Redesigning a nanobody against a Mov34/MPN/PAD-1 family protein

The target is a Mov34/MPN/PAD-1 family protein from Bacillaceae, or possibly one domain of it. Its site combines a helix face, largely hydrophobic strand residues and loops bearing acidic side chains.

Target sequence: MSDKDIIIPQSIYSELIEKNRDLLPFEGCGILSGSNRYVKTAWYLDNELRSPNRFFVNKQIVEDTVMKIQEKQEDILAVYHTHPNTSAIPSSLDLKNHIDNEIDMVIISFKYKEPILKWYSIHGVKYAERLFLIDKL

Starting nanobody (VHH): QVKLQESGGGLVQPGESLTLSCAVSVRFSLLSASGWYRQAPGKQREMVASISRSGGTDYLDSVKGRFTVSRDNTKNTVKLQMNSLKPEDTAIYYCNAILGALRYRFGYWGQGTQVTVSS

The predicted pose of the binder on its target:
């Protein structure tokens, strides 16, 4: 069985970049939900730390967001955060704090002029990049 | 809020079987894990059986081979089949669900159902 490709609609990909660029120099974070590895909704959460290298979101807001994902009949595909000044590589802290290994991690780096988005599977202290396609339709 | 509703507890004789059922208000694809804990009088609550999002199971050593956890994704229920029951299995059994998201682990509990194994 070949791996299923992750698909991100171009509108959501562009919105992810633009909304998180507007937060610079601070980290953005949130959740990507959908079905069958197709992203349908991006959830942009407020980083209360106002920090370029750490994020914290109110616990109740996270729980409320998951209930909205349930209401849309979607699944959590990934959690995302941004690296304003570093590459799109998980830090040791990112890996340590990743709660559920069955949920992927997305990192968006603004280190260079052209942002870089990477999608990872996480297995404790190990990670592997997944391929994704941008759906222009 | 994730809501959990247990059923199936009761009074049985040693060696008999019971099936516990738990209705869960969210799809299992949103949960990191679900399963069963128990608490006997004067003891700490302990994990009895769990089932992960991908279907992997884990059991308390003293119930392995006698208890089976399973779920029905269509009915959104998690079940505990308890065979060869012993007096030491007497406890309140709690359905549990874990939701992991964005560096938080949320735990949800049912109200519990009594299982009593008499001699």
């Amino acid at each position: 069985m070949s791996d299923k490709d992750i698909i991100i609609p171009q509108s959501i990909y562009s919105e992810l970049i633009e909304k998180n660029r507007d937060l610079l120099p601070f980290e953005g974070c949130g959740i990507l939900s959908g079905s069958n590895r197709y992203v349908k909704t991006a959830w942009y959460l407020d980083n209360e730390l106002r920090s370029p290298n750490r994020f914290f979101v109110n616990k109740q807001i996270v729980e409320d967001t998951v209930m909205k994902i349930q209401e849309k009949q979607e699944d959590i595909l990934a959690v995302y955060h941004t690296h304003p000044n570093t590459s799109a590589i998980p830090s040791s802290l990112d890996l340590k704090n990743h709660i559920d290994n069955e949920i992927d991690m997305v990192i968006i780096s603004f280190k260079y002029k052209e942002p870089i988005l990477k999608w990872y599977s996480i297995h404790g202290v190990k990670y592997a990049e997944r391929l994704f396609l941008i759906d222009k339709l | 809020q994730v809501k959990l509703q247990e059923s199936g507890g009761g009074l049985v004789q040693p060696g008999e079987s019971l099936t516990l059922s738990c209705a869960v208000s969210v799809r299992f694809s949103l949960l990191s894990a679900s399963g069963w804990y128990r608490q006997a009088p004067g003891k700490q609550r302990e994990m009895v059986a769990s089932i992960s999002r991908s279907g992997g199971t884990d059991y308390l050593d003293s119930v392995k081979g006698r208890f089976t956890v399973s779920r029905d994704n269509t009915k959104n229920t998690v079940k505990l089949q308890m065979n060869s029951l012993k007096p030491e299995d007497t406890a309140i059994y709690y359905c549990n669900a874990i939701l992991g998201a964005l560096r938080y682990r949320f735990g949800y509990w049912g109200q519990g159902t009594q299982v009593t194994v008499s001699s």

All structures and binding outcomes here are computational estimates, and none has been measured. Residues are numbered sequentially along each chain, not by an antibody scheme. Each mutant is made from the best nanobody so far, called the parent, and compared with it.

1. What does valine in place of Ser34 in CDR1 do? The mutant is expected to be a stronger binder and becomes the parent. Neither residue touches the target steadily, and the binder's Arg105 loses a hydrogen bond to the backbone of target Ile99, so the contacts do not explain the gain.

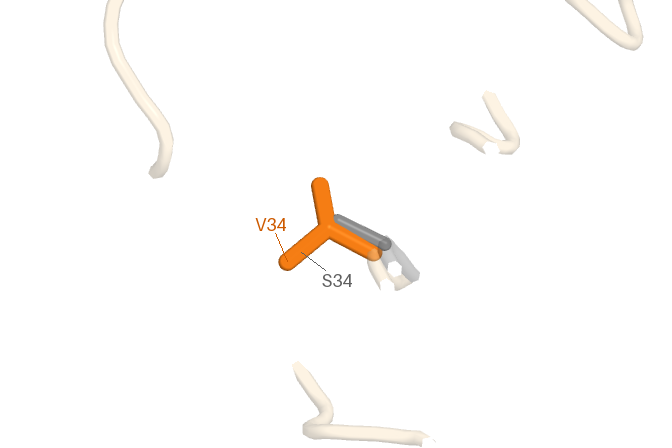
Valine in place of Ser34, with no target residue near enough to draw; close-ups show old side chains gray, new ones orange and target residues blue. In every panel, a dashed line is a polar contact in that particular model; only those that persist from model to model count as bonds in the text.

2. What follows from aspartate, tyrosine, phenylalanine and leucine in place of Ser52, Arg53, Ser54 and Gly100, respectively? The score is about level, and the parent stays. CDR2 trades salt bridges to target Asp100 and Glu102, and hydrogen bonds to the latter, for packing against Glu102. The new leucine rests on target Ile99 and Asp100. Added packing may offset the lost polar contacts.

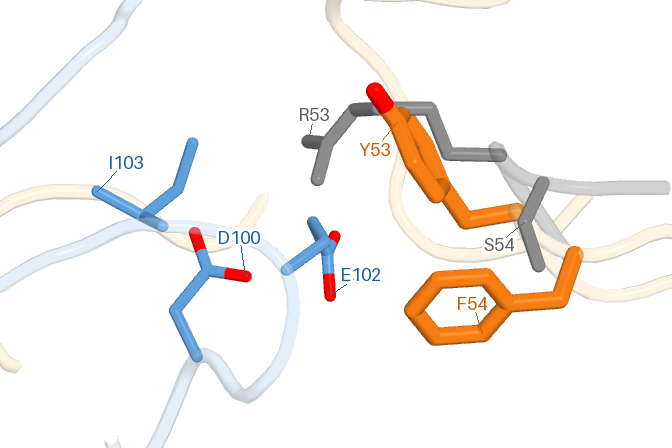
Tyrosine and phenylalanine in place of Arg53 and Ser54, with target Asp100, Glu102 and Ile103.

3. How does histidine in place of Ser32 in CDR1 fare? It is inferior by the score and is set aside. Both residues hydrogen-bond to target Asp100, and the larger histidine also lies against it. Nothing in these contacts accounts for the decline.

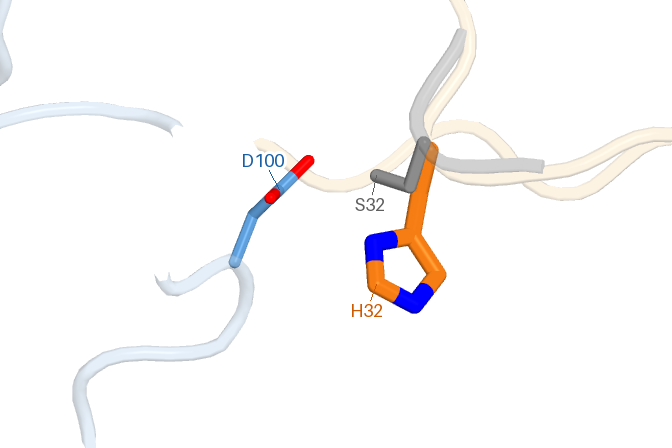
Histidine in place of Ser32, with target Asp100.

4. What if histidine in place of Ser32 comes with alanine, glycine and aspartate in place of CDR3's Gly100, Tyr104 and Gly107? This mutant is superior by the score, and all four changes carry forward. Alanine packs against target Ile99, aspartate grazes target Lys59, and the tyrosine's contacts with target Val57, Lys59 and Val62 vanish. In the binder's framework, Val2 and Ser25 gain backbone hydrogen bonds to target Glu63 and Gln70, while CDR1 loses some contacts with Gln70. The nanobody may be settling differently, but no single change can take the credit.

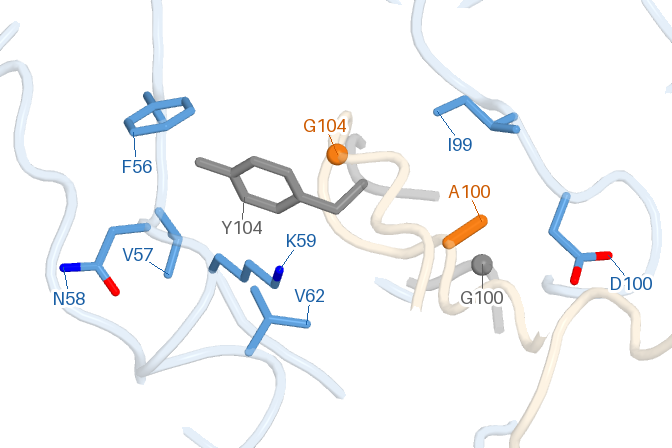
Glycine and alanine in place of Tyr104 and Gly100, with target residues including Val57, Lys59, Val62 and Ile99.

5. How do threonine, tyrosine, methionine and aspartate do in place of Leu30, Arg103, Gly104 and Arg105? A far weaker binder is expected, so the parent stands. In CDR1, leucine's packing against target Val66, Gln70, Asp75 and Ile76 gives way to a hydrogen bond with Gln70. In CDR3, the salt bridge to target Asp94 becomes a hydrogen bond, and methionine meets target Lys59 and Val62. The recently gained framework bonds disappear. Their loss and the leucine's are plausible causes, though neither is isolated.

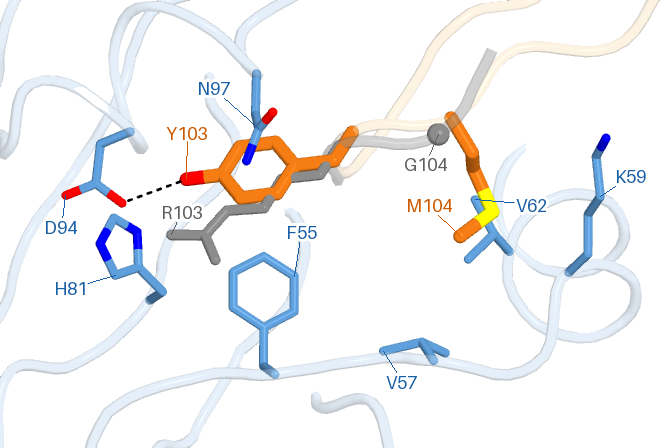
Tyrosine and methionine in place of Arg103 and Gly104, with target residues including Phe55, Lys59, Val62 and Asp94.

6. Does tyrosine in place of Phe106 in CDR3 matter? Predicted binding is essentially unchanged, and the parent is kept. Either ring lies against target Lys59 and Val62, and the added hydroxyl finds no steady partner on the target.

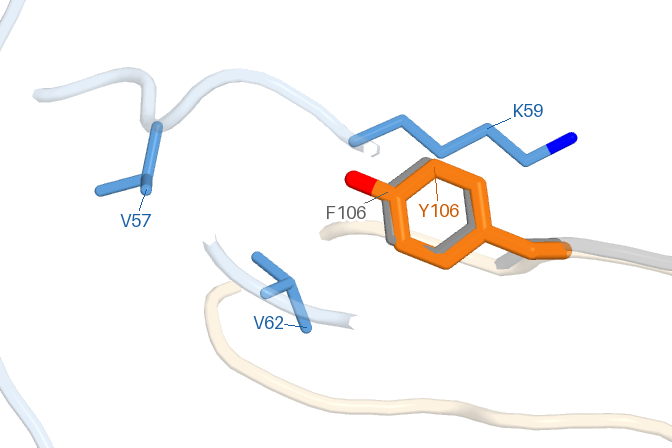
Tyrosine in place of Phe106, with target Val57, Lys59 and Val62.

7. And threonine in place of Phe106? The score again hardly moves, leaving the parent in place. Threonine only brushes target Lys59, while the binder's Leu102 shifts from target Gly30, Ile31 and Leu45 toward Val57 and Val62. An aromatic ring at binder position 106 appears dispensable.

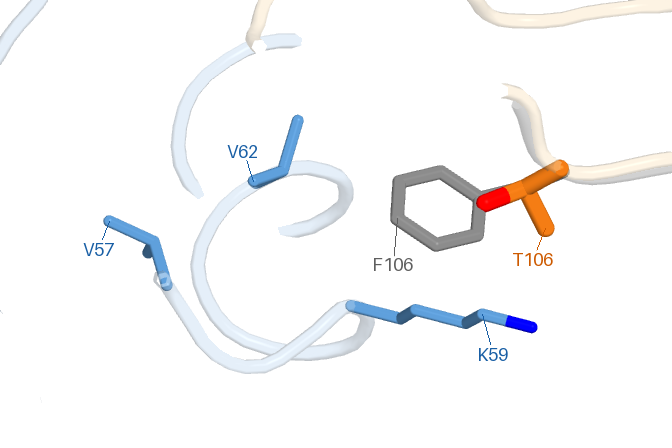
Threonine in place of Phe106, with target Val57, Lys59 and Val62.

8. What comes of isoleucine in place of Thr57 in CDR2? The mutant roughly ties with the parent and is not adopted. Neither side chain makes steady contact with the target, which probably explains the indifference.

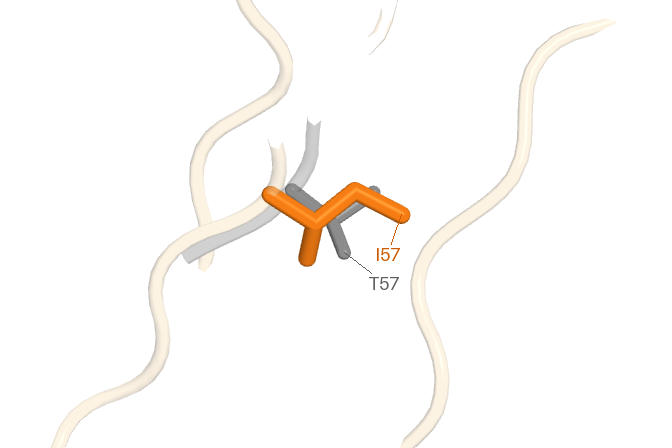
Isoleucine in place of Thr57, with no target residue near enough to draw.

9. What about leucine, valine, serine and glycine in place of Phe28, Ile98, Ala100 and Arg103? The mutant is expected to be a weaker binder and is dropped. The first two positions have no steady target contact before or after, and serine keeps alanine's packing against target Ile99. Glycine gives up the salt bridge to target Asp94 and most contact with target Phe55 and Asn97. That loss is conspicuous, but the other changes could equally be responsible, perhaps by altering loop shape.

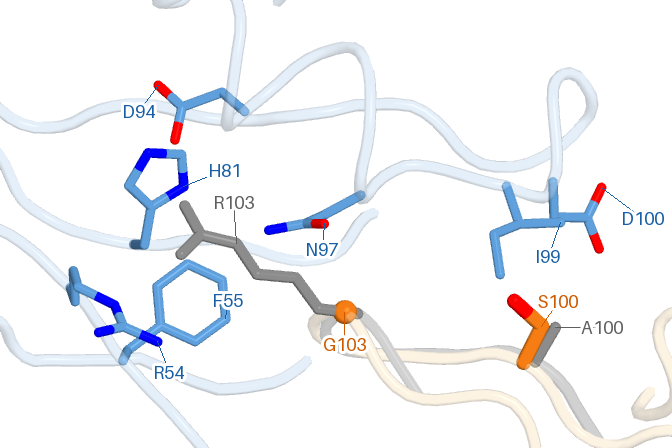
Glycine and serine in place of Arg103 and Ala100, with target residues including Phe55, Asp94, Asn97 and Ile99.

10. Where do lysine, phenylalanine, glutamine and methionine in place of Arg53, Leu102, Phe106 and Tyr108 lead? To about the same score, so the parent remains. Lysine preserves the salt bridge to target Asp100. Phenylalanine covers leucine's hydrophobic patch and extends to target Cys29, Val57 and Val62. Glutamine supplies a hydrogen bond to target Glu63 as the tyrosine's is lost. The broader packing may be balanced by hydrogen bonds lost from the binder's Arg27, Ser29 and Ser54.

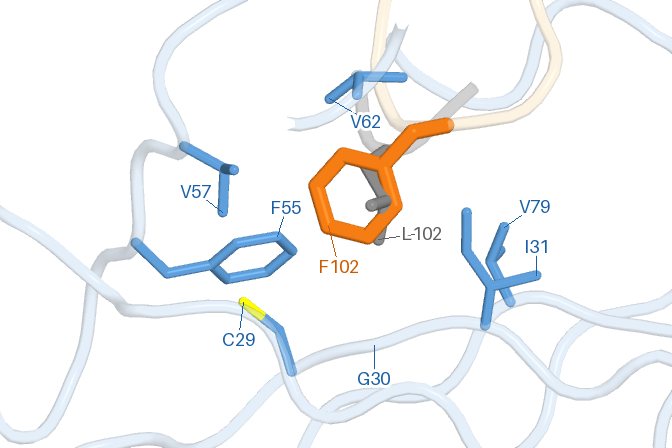
Phenylalanine in place of Leu102, with target Cys29, Gly30, Ile31, Phe55, Val57, Val62 and Val79.

11. What happens with tyrosine, leucine, glycine and threonine in place of Ser52, Ala101, Arg103 and Phe106? A stronger binder is expected, and this mutant becomes the parent. Where alanine scarcely reached the target, leucine in CDR3 nestles against target Val62, Ile76 and Ile103. Tyrosine makes no steady contact, threonine leans on target Lys59, and glycine forfeits the salt bridge to target Asp94, which is evidently not essential. Burying the leucine among hydrophobic side chains is the likeliest benefit, although it is not tested alone.

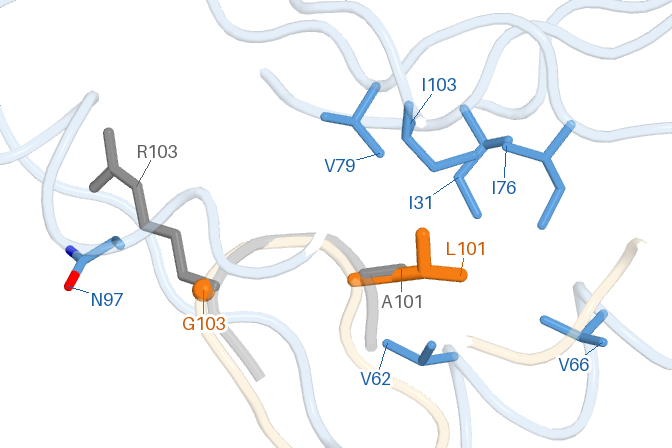
Leucine and glycine in place of Ala101 and Arg103, with target residues including Val62, Ile76, Asn97 and Ile103.

12. How does a mutant fare with glutamine, lysine, phenylalanine and aspartate in place of Arg27, His32, Leu99 and Gly103? It is far inferior by the score and is discarded. Glutamine stays against target Gln70 but loses arginine's salt bridge to target Asp75 and its hydrogen bonds to the target backbone at Gln70 and Glu74. Lysine lacks histidine's hydrogen bond to target Asp100. Phenylalanine keeps leucine's partners, and aspartate lies against target Phe55 and Phe56, an awkward setting for a charge. The lost polar contacts of CDR1 probably contribute.

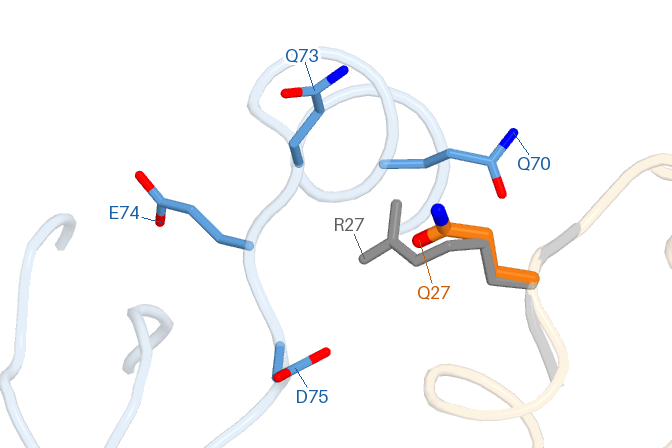
Glutamine in place of Arg27, with target Gln70, Gln73, Glu74 and Asp75.

13. What does isoleucine in place of Leu30 do? The mutant is expected to be a weaker binder, and leucine stays. Isoleucine still touches target Val66 and Ile76 but no longer Gln70 or Asp75, and the binder's Val2 stops packing against target Glu63. Since the two side chains are isomers, shape seems to matter: branching nearer the backbone may fit this surface less well.

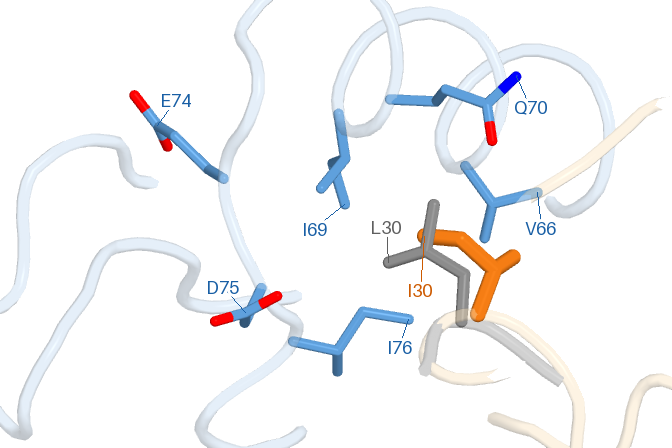
Isoleucine in place of Leu30, with target residues including Val66, Gln70, Asp75 and Ile76.

14. What results from lysine, threonine, tyrosine and phenylalanine in place of Arg27, Leu30, Leu99 and Tyr108? By the score the mutant is far inferior, and the parent holds. Despite its charge, lysine retains only a backbone hydrogen bond to target Gln70, and threonine packs only against target Val66. Tyrosine keeps leucine's contacts with target Glu63 and Val66, while phenylalanine lacks the hydroxyl that bonded to Glu63. The pattern again suggests that CDR1's contacts matter, though the changes act together.

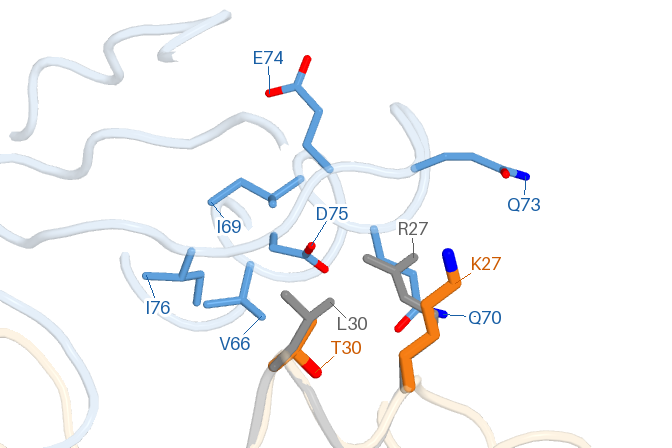
Threonine and lysine in place of Leu30 and Arg27, with target residues including Val66, Gln70, Asp75 and Ile76.

15. What of leucine, threonine, tyrosine and lysine in place of Arg53, Leu102, Arg105 and Tyr108? This is expected to be a far weaker binder and is not kept. Threonine abandons the patch formed by target Gly30, Ile31, Phe55 and Val79. The salt bridge to target Asp100 also goes, as do the contacts of the binder's Val2. Tyrosine's packing against target Lys59 and lysine's salt bridge to target Glu63 do not compensate. Vacating the hydrophobic patch is a likely cause, though not an isolated one.

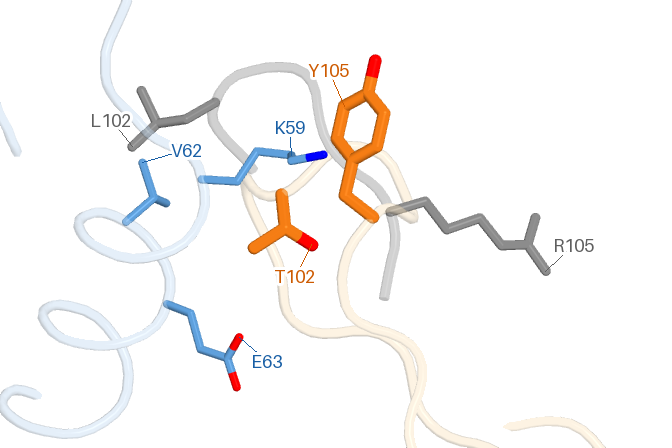
Threonine and tyrosine in place of Leu102 and Arg105, with the old binder laid onto the new pose beside target Lys59, Val62 and Glu63.

The best design overall is mutant 11, which includes the changes of mutants 1 and 4. It is expected to be a far stronger binder than the starting nanobody, and its interface is predicted with confidence.

Final sequence: QVKLQESGGGLVQPGESLTLSCAVSVRFSLLHAVGWYRQAPGKQREMVASIYRSGGTDYLDSVKGRFTVSRDNTKNTVKLQMNSLKPEDTAIYYCNAILALLGGRTDYWGQGTQVTVSS

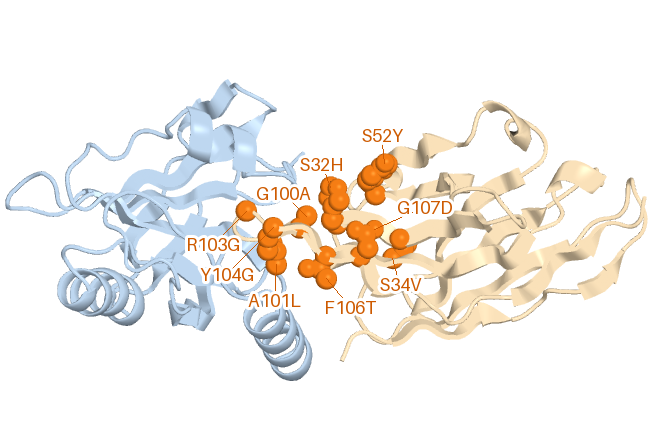
The final complex, with the target pale blue, the binder pale orange and side chains that differ from the start as orange spheres.

The predictions favor a binder with sizable hydrophobic side chains in CDR3: Leu101 against target Val62, Ile76 and Ile103, and leucine or perhaps phenylalanine at 102 against target Ile31, Phe55 and Val79. In CDR1 they favor Leu30 against target Val66 and Ile76, and Arg27 bonding to target Asp75 and the nearby backbone. Of these four, only Leu30 is tested alone. Supporting contacts include a positive residue at binder position 53 for target Asp100 and a hydrogen-bond donor for target Glu63. The binder's Val34 helps without steady contact, while its positions 57 and 106 tolerate the substitutions tried. The predictions argue against isoleucine at binder position 30 and, on the evidence of combined changes, against threonine at 30 or 102 and glutamine or lysine at 27.